User: What surface of the target, an HTH LytTR-type domain-containing protein, does this antibody Fv cover?

Target sequence: QQAPLVTEPAFAYFKTDKRLEQVLFADIEYVEALGDYLRIFLPDRNIVTHLTVKKLLEILPNGLFVRVHRSHIVQLRHIRSMEGNMLRLSSGKELLIGPNYRDEVRNLMKQRLANP

Starting Fv: VH: EVQLVESGGDLVKPGGSLKLSCAASRFDFELHLMSWVRQTPDKRLEWVATITLYGSRTYYPDSVKGRFTISRDNAKNTLYLQMSSLRSEDTAMYYCARHWDYVMAYWGQGTSVTVSS VL: DVVMTQTPLSLPVSLGDQASISCRSSQSVVDSSGVAYLHWYLQKPGQSPKVLMYKATNRFSGVSDRFSGSGSGTDFTLKISRVEAEDLGVYFCSQFQQGRSTFGAGTKLELK

This is the structural model for those sequences.
């Protein structure tokens, strides 16, 4: 008997200083680490939560997010262009890909290239 | 070049309802936060609604909360504003706006709503 | 809500003048990382508003370097170094935070 495919959750709750915040993963543009905290950038707001980059990567949907720097995670859909090691996101945010992350980022983008 | 075209503005009586549309083109509509902003006859600007990329959150000022509903259909690249229980103070030019980097960087031409007896 | 107060409401100028417009917010519009969510729009007669400056100091694409923005916390200023005819219209400041926006009443830049 095959078990049914496990679907990944569409959202999670993050603790902030006042309350639990529900965050739909599709709304996340990027995440920035600031000391022991993460700042999660959404189109309408950002939230700050006590969590590590490693732990956040464990809960995010596989294949939709990529770590581009020791301190940054980006949703692939929001990478609008790459020039050299510079990413430009939907918001206009520019991020340099960290040296240890360049191969992974380029490999993920290569999988979506349309060139002949 | 971003294109936003509002429609559906009309003359309505107080207590009436109206649905505005904003047709979006020449950008990936589903990747952007959208808002409605109105300009009253005295030329003041008032933000009236914001909707996230997939509608997981919506925002309204107290002046319209409970009467206006923002929605979007990403498959049709269209933003909507359903207005009900309209009042004379809702008379305004209604603009659709696309956000970029937390600023409303692109605005349509507007559609005119008049609420009068 | 964050109340945005612009002064002056009307600013008569001659072409070539410097112009300065003040915007004050009822509470800080600067986040913990130092980003100010304060923006400036220009509305020319018969047109919809267009973004001029964002995040207090940044000129939007295509905006002349005659425009500069400054300020922090609750107090912000837009300056025009040499007013040209194309600069005439109504200037609005605004803030956008947590999905919500409020606008100042506007400053009409007009010829004497």

Expert: It covers the target's Pro43–Asp44 loop and nearby strands, including Arg39 and Arg45, along with a patch around Arg77, His78 and Arg80 and the Ser90–Ser91 loop. Antibody residues carry VH or VL, the rest are the target's, and numbering is sequential along each chain. All structures and changes in binding here are predictions, not measurements.

User: Taking the best design so far as the parent each time, what does VH R57E do?

Expert: It brings a large predicted loss. VH Arg57 lies against Arg45 despite their shared charge, so glutamate might seem a better partner. Yet the mutant has no reliable docked structure, and the contacts do not explain why.

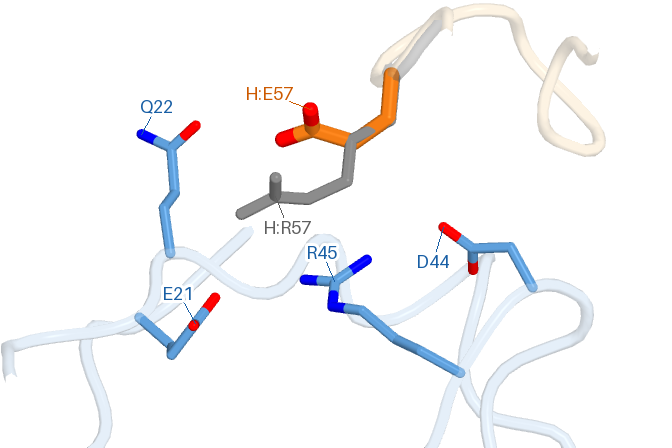
VH R57E laid onto the parent's pose near Glu21, Gln22, Asp44 and Arg45, with the old side chain gray, the new one orange and target residues blue. The close-ups each come from a single predicted structure, whose polar contacts are dashed; the text goes by what most predictions agree on, which may be fewer bonds.

User: And VH R57Y?

Expert: Predicted binding is greatly reduced, again with no dependable placement. Tyrosine also removes the like-charge pairing, so arginine may supply something that outweighs the repulsion.

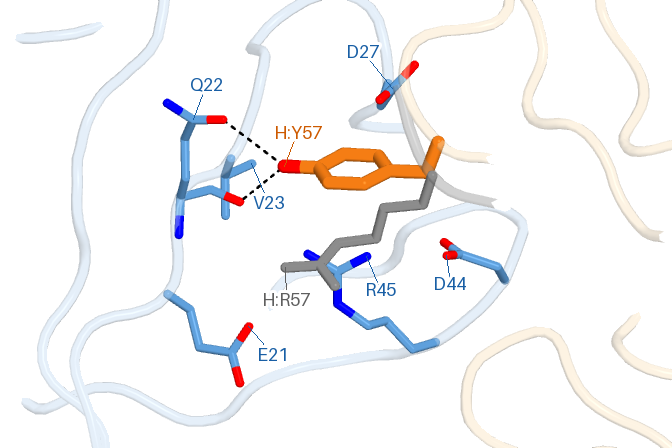
VH R57Y with Gln22, Asp27, Asp44 and Arg45.

User: What about VH H32Y?

Expert: This is predicted to be helpful, and the mutant becomes the parent. Histidine only grazes Ser90, whereas tyrosine rests against it, probably thanks to its longer reach.

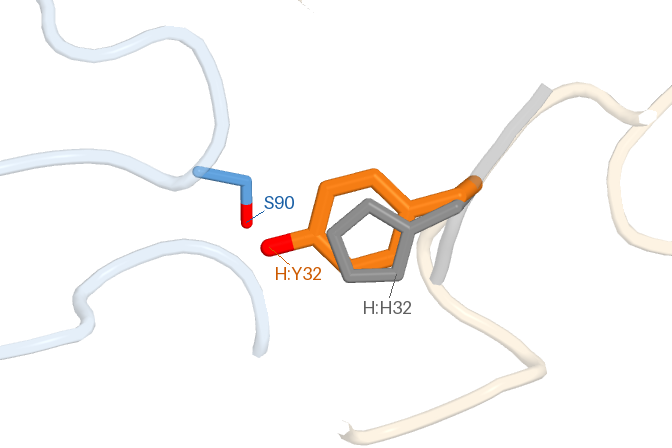
VH H32Y with Ser90.

User: How does VH E30D fare?

Expert: Predicted binding is improved, and the mutation is kept. Aspartate retains the salt bridge to Arg77, though not glutamate's packing against it. The shorter acid may give up less flexibility to form that pair.

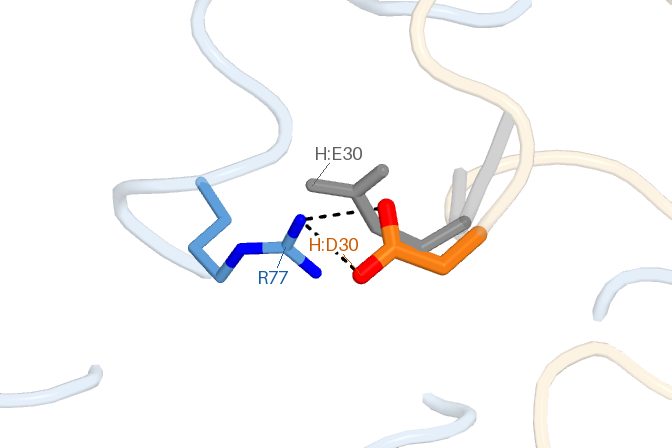
VH E30D with Arg77.

User: What happens with VH S56T+D101G?

Expert: The pair is predicted to be harmful. Threonine preserves serine's packing on Leu24 and hydrogen bond to Asp27, and VH position 101 still only skims the target. However, VH Trp100 loses its hydrogen bond to the Ser91 backbone, and VL Gln98 leaves Arg45. Glycine may loosen CDR-H3, but neither mutation is isolated.

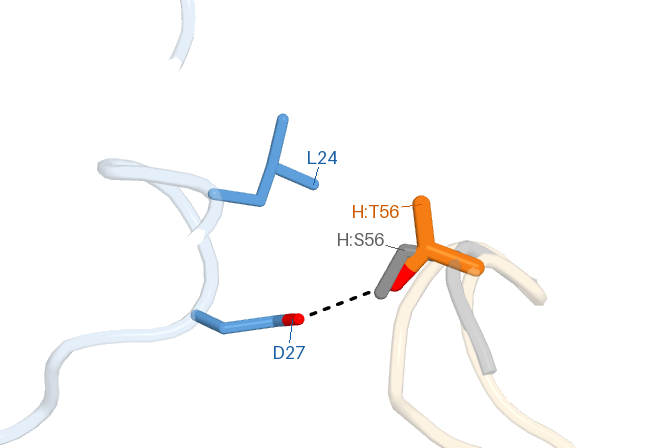
VH S56T with Leu24 and Asp27.

User: And VH L33F+Y59W?

Expert: There is a large predicted loss, with no trustworthy model of the complex. In the parent, VH Leu33 sits on Pro43 and Asp44, and VH Tyr59 hydrogen-bonds to Asp44. Either larger side chain could crowd this loop.

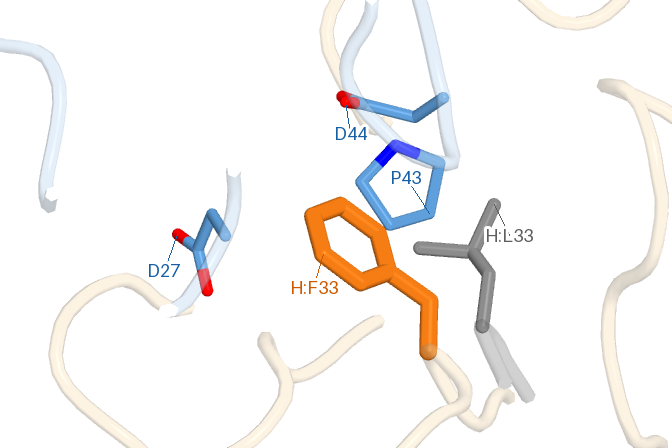
VH L33F with Asp27, Pro43 and Asp44.

User: What does VL Q97Y do?

Expert: Predicted binding is reduced. Glutamine brushes Asp44, while tyrosine finds no lasting partner. Neighbouring VL Gln98 also loses its packing on Arg45, suggesting a disturbance of CDR-L3.

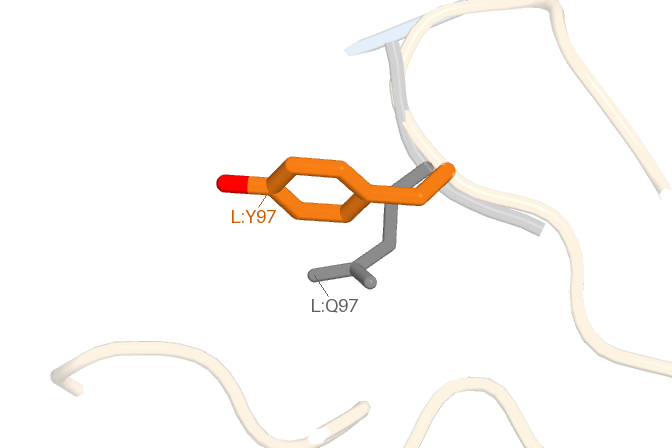
VL Q97Y, with no target residue close enough to draw.

User: What about VH D28W+R57W?

Expert: Together they are predicted to be very harmful, and the docking becomes uncertain. They remove the salt bridge from VH Asp28 to Arg80, and one that VH Arg57 makes to Asp44 in this parent. The latter hints at arginine's value, though this mutant cannot separate the effects.

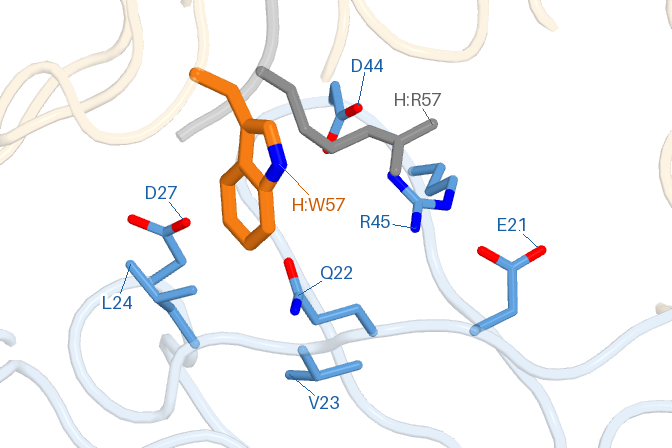
VH R57W with Gln22, Asp27, Asp44 and Arg45.

User: And VH D28P+W100T?

Expert: This gives a predicted gain, and both mutations enter the parent. Proline packs against Arg80 in place of the salt bridge. Threonine still touches Ser91 but lacks tryptophan's hydrogen bond to its backbone and contact with Gly92, and VH Ser56 slips off Leu24. These contacts do not explain the gain. Proline might stiffen CDR-H1, but neither mutation can take the credit alone.

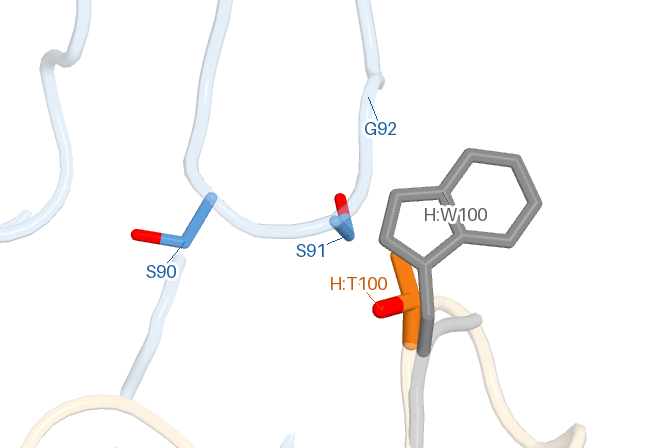
VH W100T with Ser90, Ser91 and Gly92.

User: How does VH L53D+S56K fare?

Expert: Predicted binding is sharply reduced, and no convincing arrangement emerges. Aspartate puts a charge where VH Leu53 covers the nonpolar Pro43, and lysine replaces the small hydroxyl that bonds to Asp27. Either could be costly.

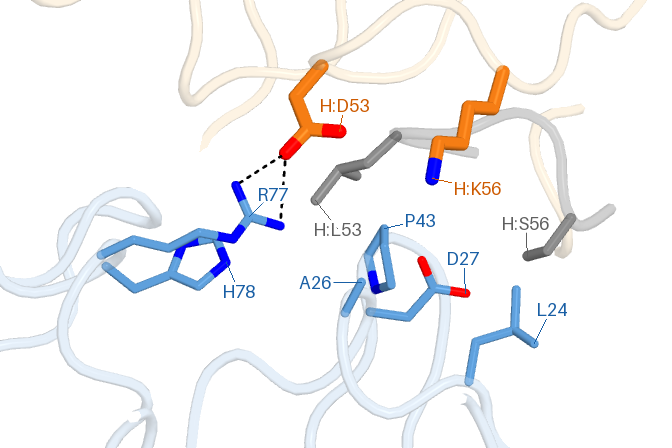
VH L53D+S56K with Leu24, Asp27, Pro43 and Arg77.

User: What about VH Y32T?

Expert: It is predicted to be harmful. Tyrosine's contact with Ser90 disappears, and threonine makes no consistent replacement. As with histidine, the likely shortcoming is reach.

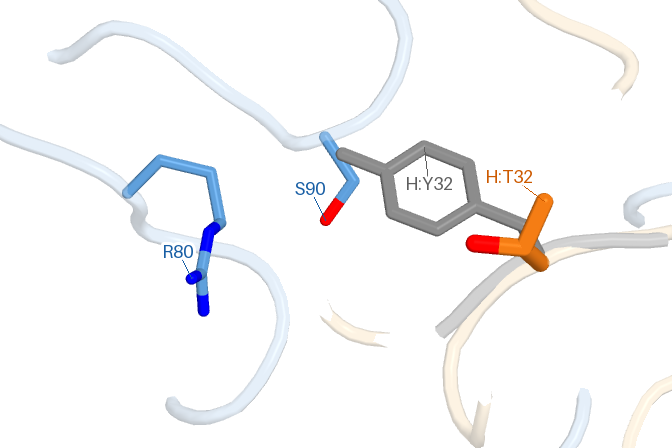
VH Y32T with Arg80 and Ser90.

User: And VL V35T?

Expert: Predicted binding is essentially unchanged, so the parent stays. Neither side chain engages the target persistently, which probably explains why a similarly sized polar residue is tolerated.

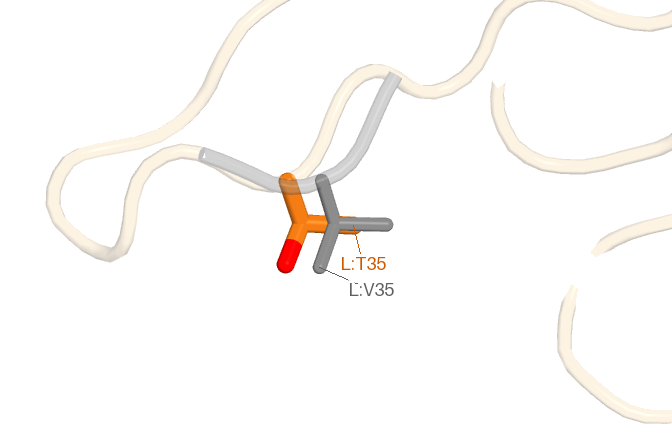
VL V35T, with no target residue near enough to show.

User: What does VH Y102W do?

Expert: The result is a predicted loss. Tyrosine hydrogen-bonds to the backbone of Leu42 and Arg45 and packs along Pro43 to Arg45. Tryptophan shifts its packing toward Asn46 and makes neither bond, presumably for want of the hydroxyl. VL Ser32, VL Phe96 and VL Gln98 also lose contacts with Arg39, Asp44 and Arg45, respectively.

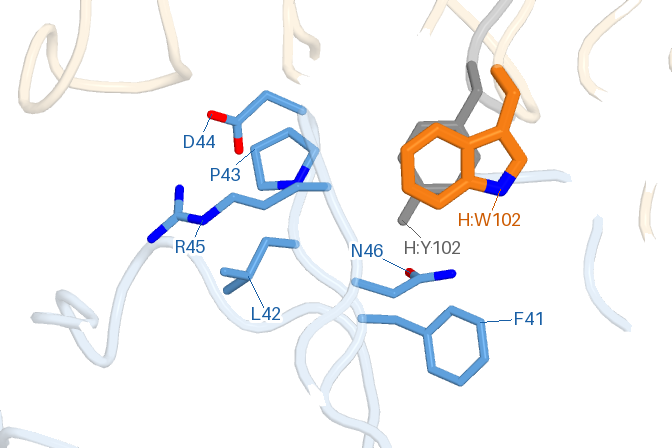
VH Y102W with Leu42, Pro43, Asp44, Arg45 and Asn46.

User: What happens with VH L31V+VL S32Y?

Expert: The combination is predicted to be very harmful. VH Leu31 spans Arg77 and His78, but the shorter valine reaches only His78. VL Tyr32 touches Val48 instead of making serine's hydrogen bond to Arg39. Both losses may contribute.

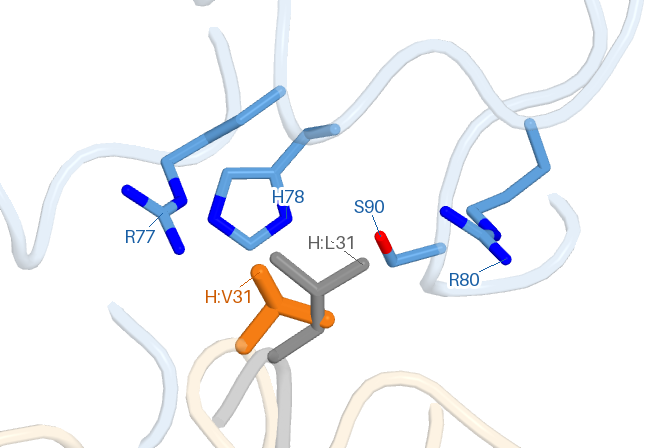
VH L31V with Arg77, His78, Arg80 and Ser90.

User: And VH Y59S?

Expert: It is predicted to be harmless, though no better, and the parent keeps tyrosine. Serine gives up both the hydrogen bond and the packing with Asp44, and VH Thr52 loses touch with that residue too. The other contacts around Asp44 may be sufficient.

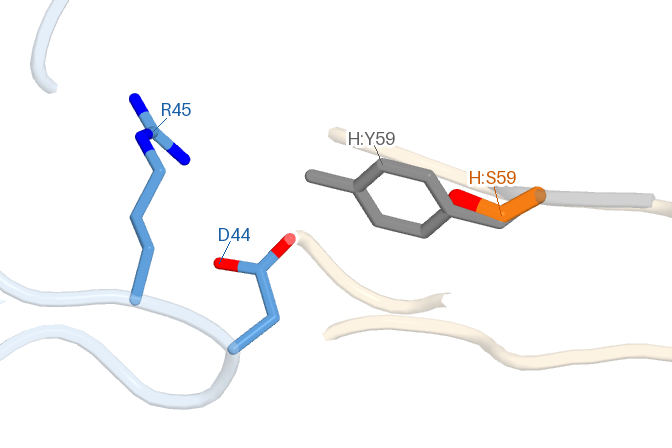
VH Y59S with Asp44 and Arg45.

User: How about VH Y54L?

Expert: Predicted binding is reduced. Tyrosine rests on Ala26 and hydrogen-bonds to Arg77, whereas leucine hardly reaches Ala26 and has no polar tip. The bond from VL Ser32 to Arg39 also goes. This site seems to suit a ring bearing a hydroxyl.

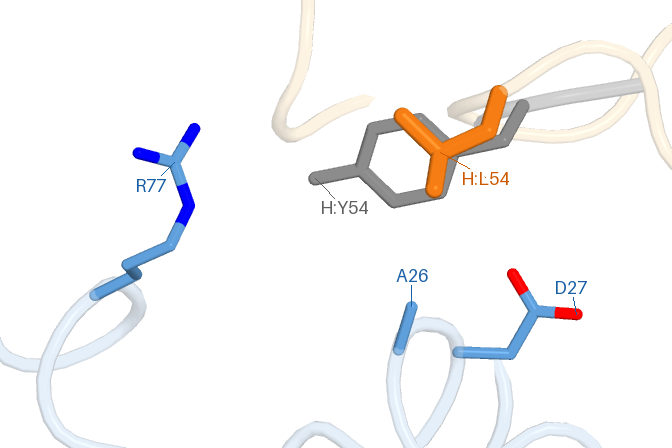
VH Y54L with Ala26, Asp27 and Arg77.

User: And VH R57W alone?

Expert: A large predicted loss follows. Tryptophan lies against Gln22 rather than Arg45, while VH Thr52 leaves Asp44 and the hydrogen bonds from VH Ser56 to Asp27 and VL Ser32 to Arg39 vanish. Arginine's flexible, positive side chain may help seat CDR-H2 near the target's acidic residues. This mutation could also account for the loss with VH D28W+R57W.

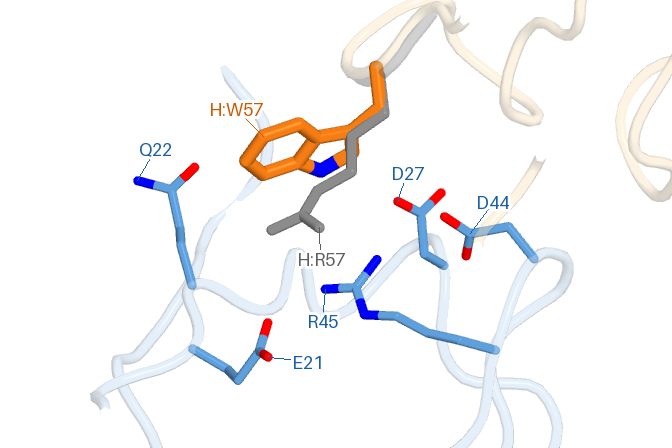
VH R57W with Glu21, Gln22, Asp27, Asp44 and Arg45.

User: Which design comes out best?

Expert: The one carrying VH D28P+E30D+H32Y+W100T. Its predicted binding is greatly improved over the start, and its interface is modelled with confidence.

Final Fv: VH: EVQLVESGGDLVKPGGSLKLSCAASRFPFDLYLMSWVRQTPDKRLEWVATITLYGSRTYYPDSVKGRFTISRDNAKNTLYLQMSSLRSEDTAMYYCARHTDYVMAYWGQGTSVTVSS VL: DVVMTQTPLSLPVSLGDQASISCRSSQSVVDSSGVAYLHWYLQKPGQSPKVLMYKATNRFSGVSDRFSGSGSGTDFTLKISRVEAEDLGVYFCSQFQQGRSTFGAGTKLELK

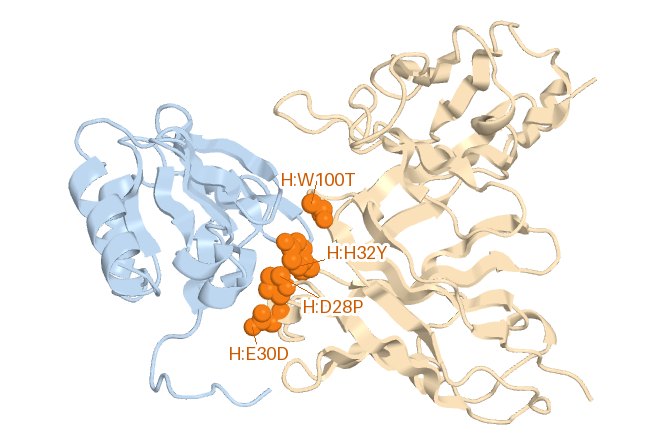
The final complex, with the target pale blue, the binder pale orange and side chains that differ from the start as orange spheres.

User: What does this target want from a binder?

Expert: Around Leu42 to Arg45, the predictions favor tyrosine at VH 102 to bond with the backbone, and arginine at VH 57 despite the nearby like charge. They also favor leaving CDR-L3 intact, where VL Gln98 and VL Gly99 pair backbone to backbone with Asp44. Arg77 suits a short acid at VH 30 and tyrosine at VH 54, while Ser90 suits tyrosine at VH 32. Proline at VH 28 and threonine at VH 100 are favored as a pair.

On evidence from paired mutations only, it seems safest to keep leucines at VH 31, 33 and 53, and serines at VH 56 and VL 32. VH 59 tolerates serine and VL 35 threonine. The predictions argue against replacing VH Arg57 with an acid or aromatic, adding bulk around Asp44, and shrinking VH Tyr32 or VH Tyr54.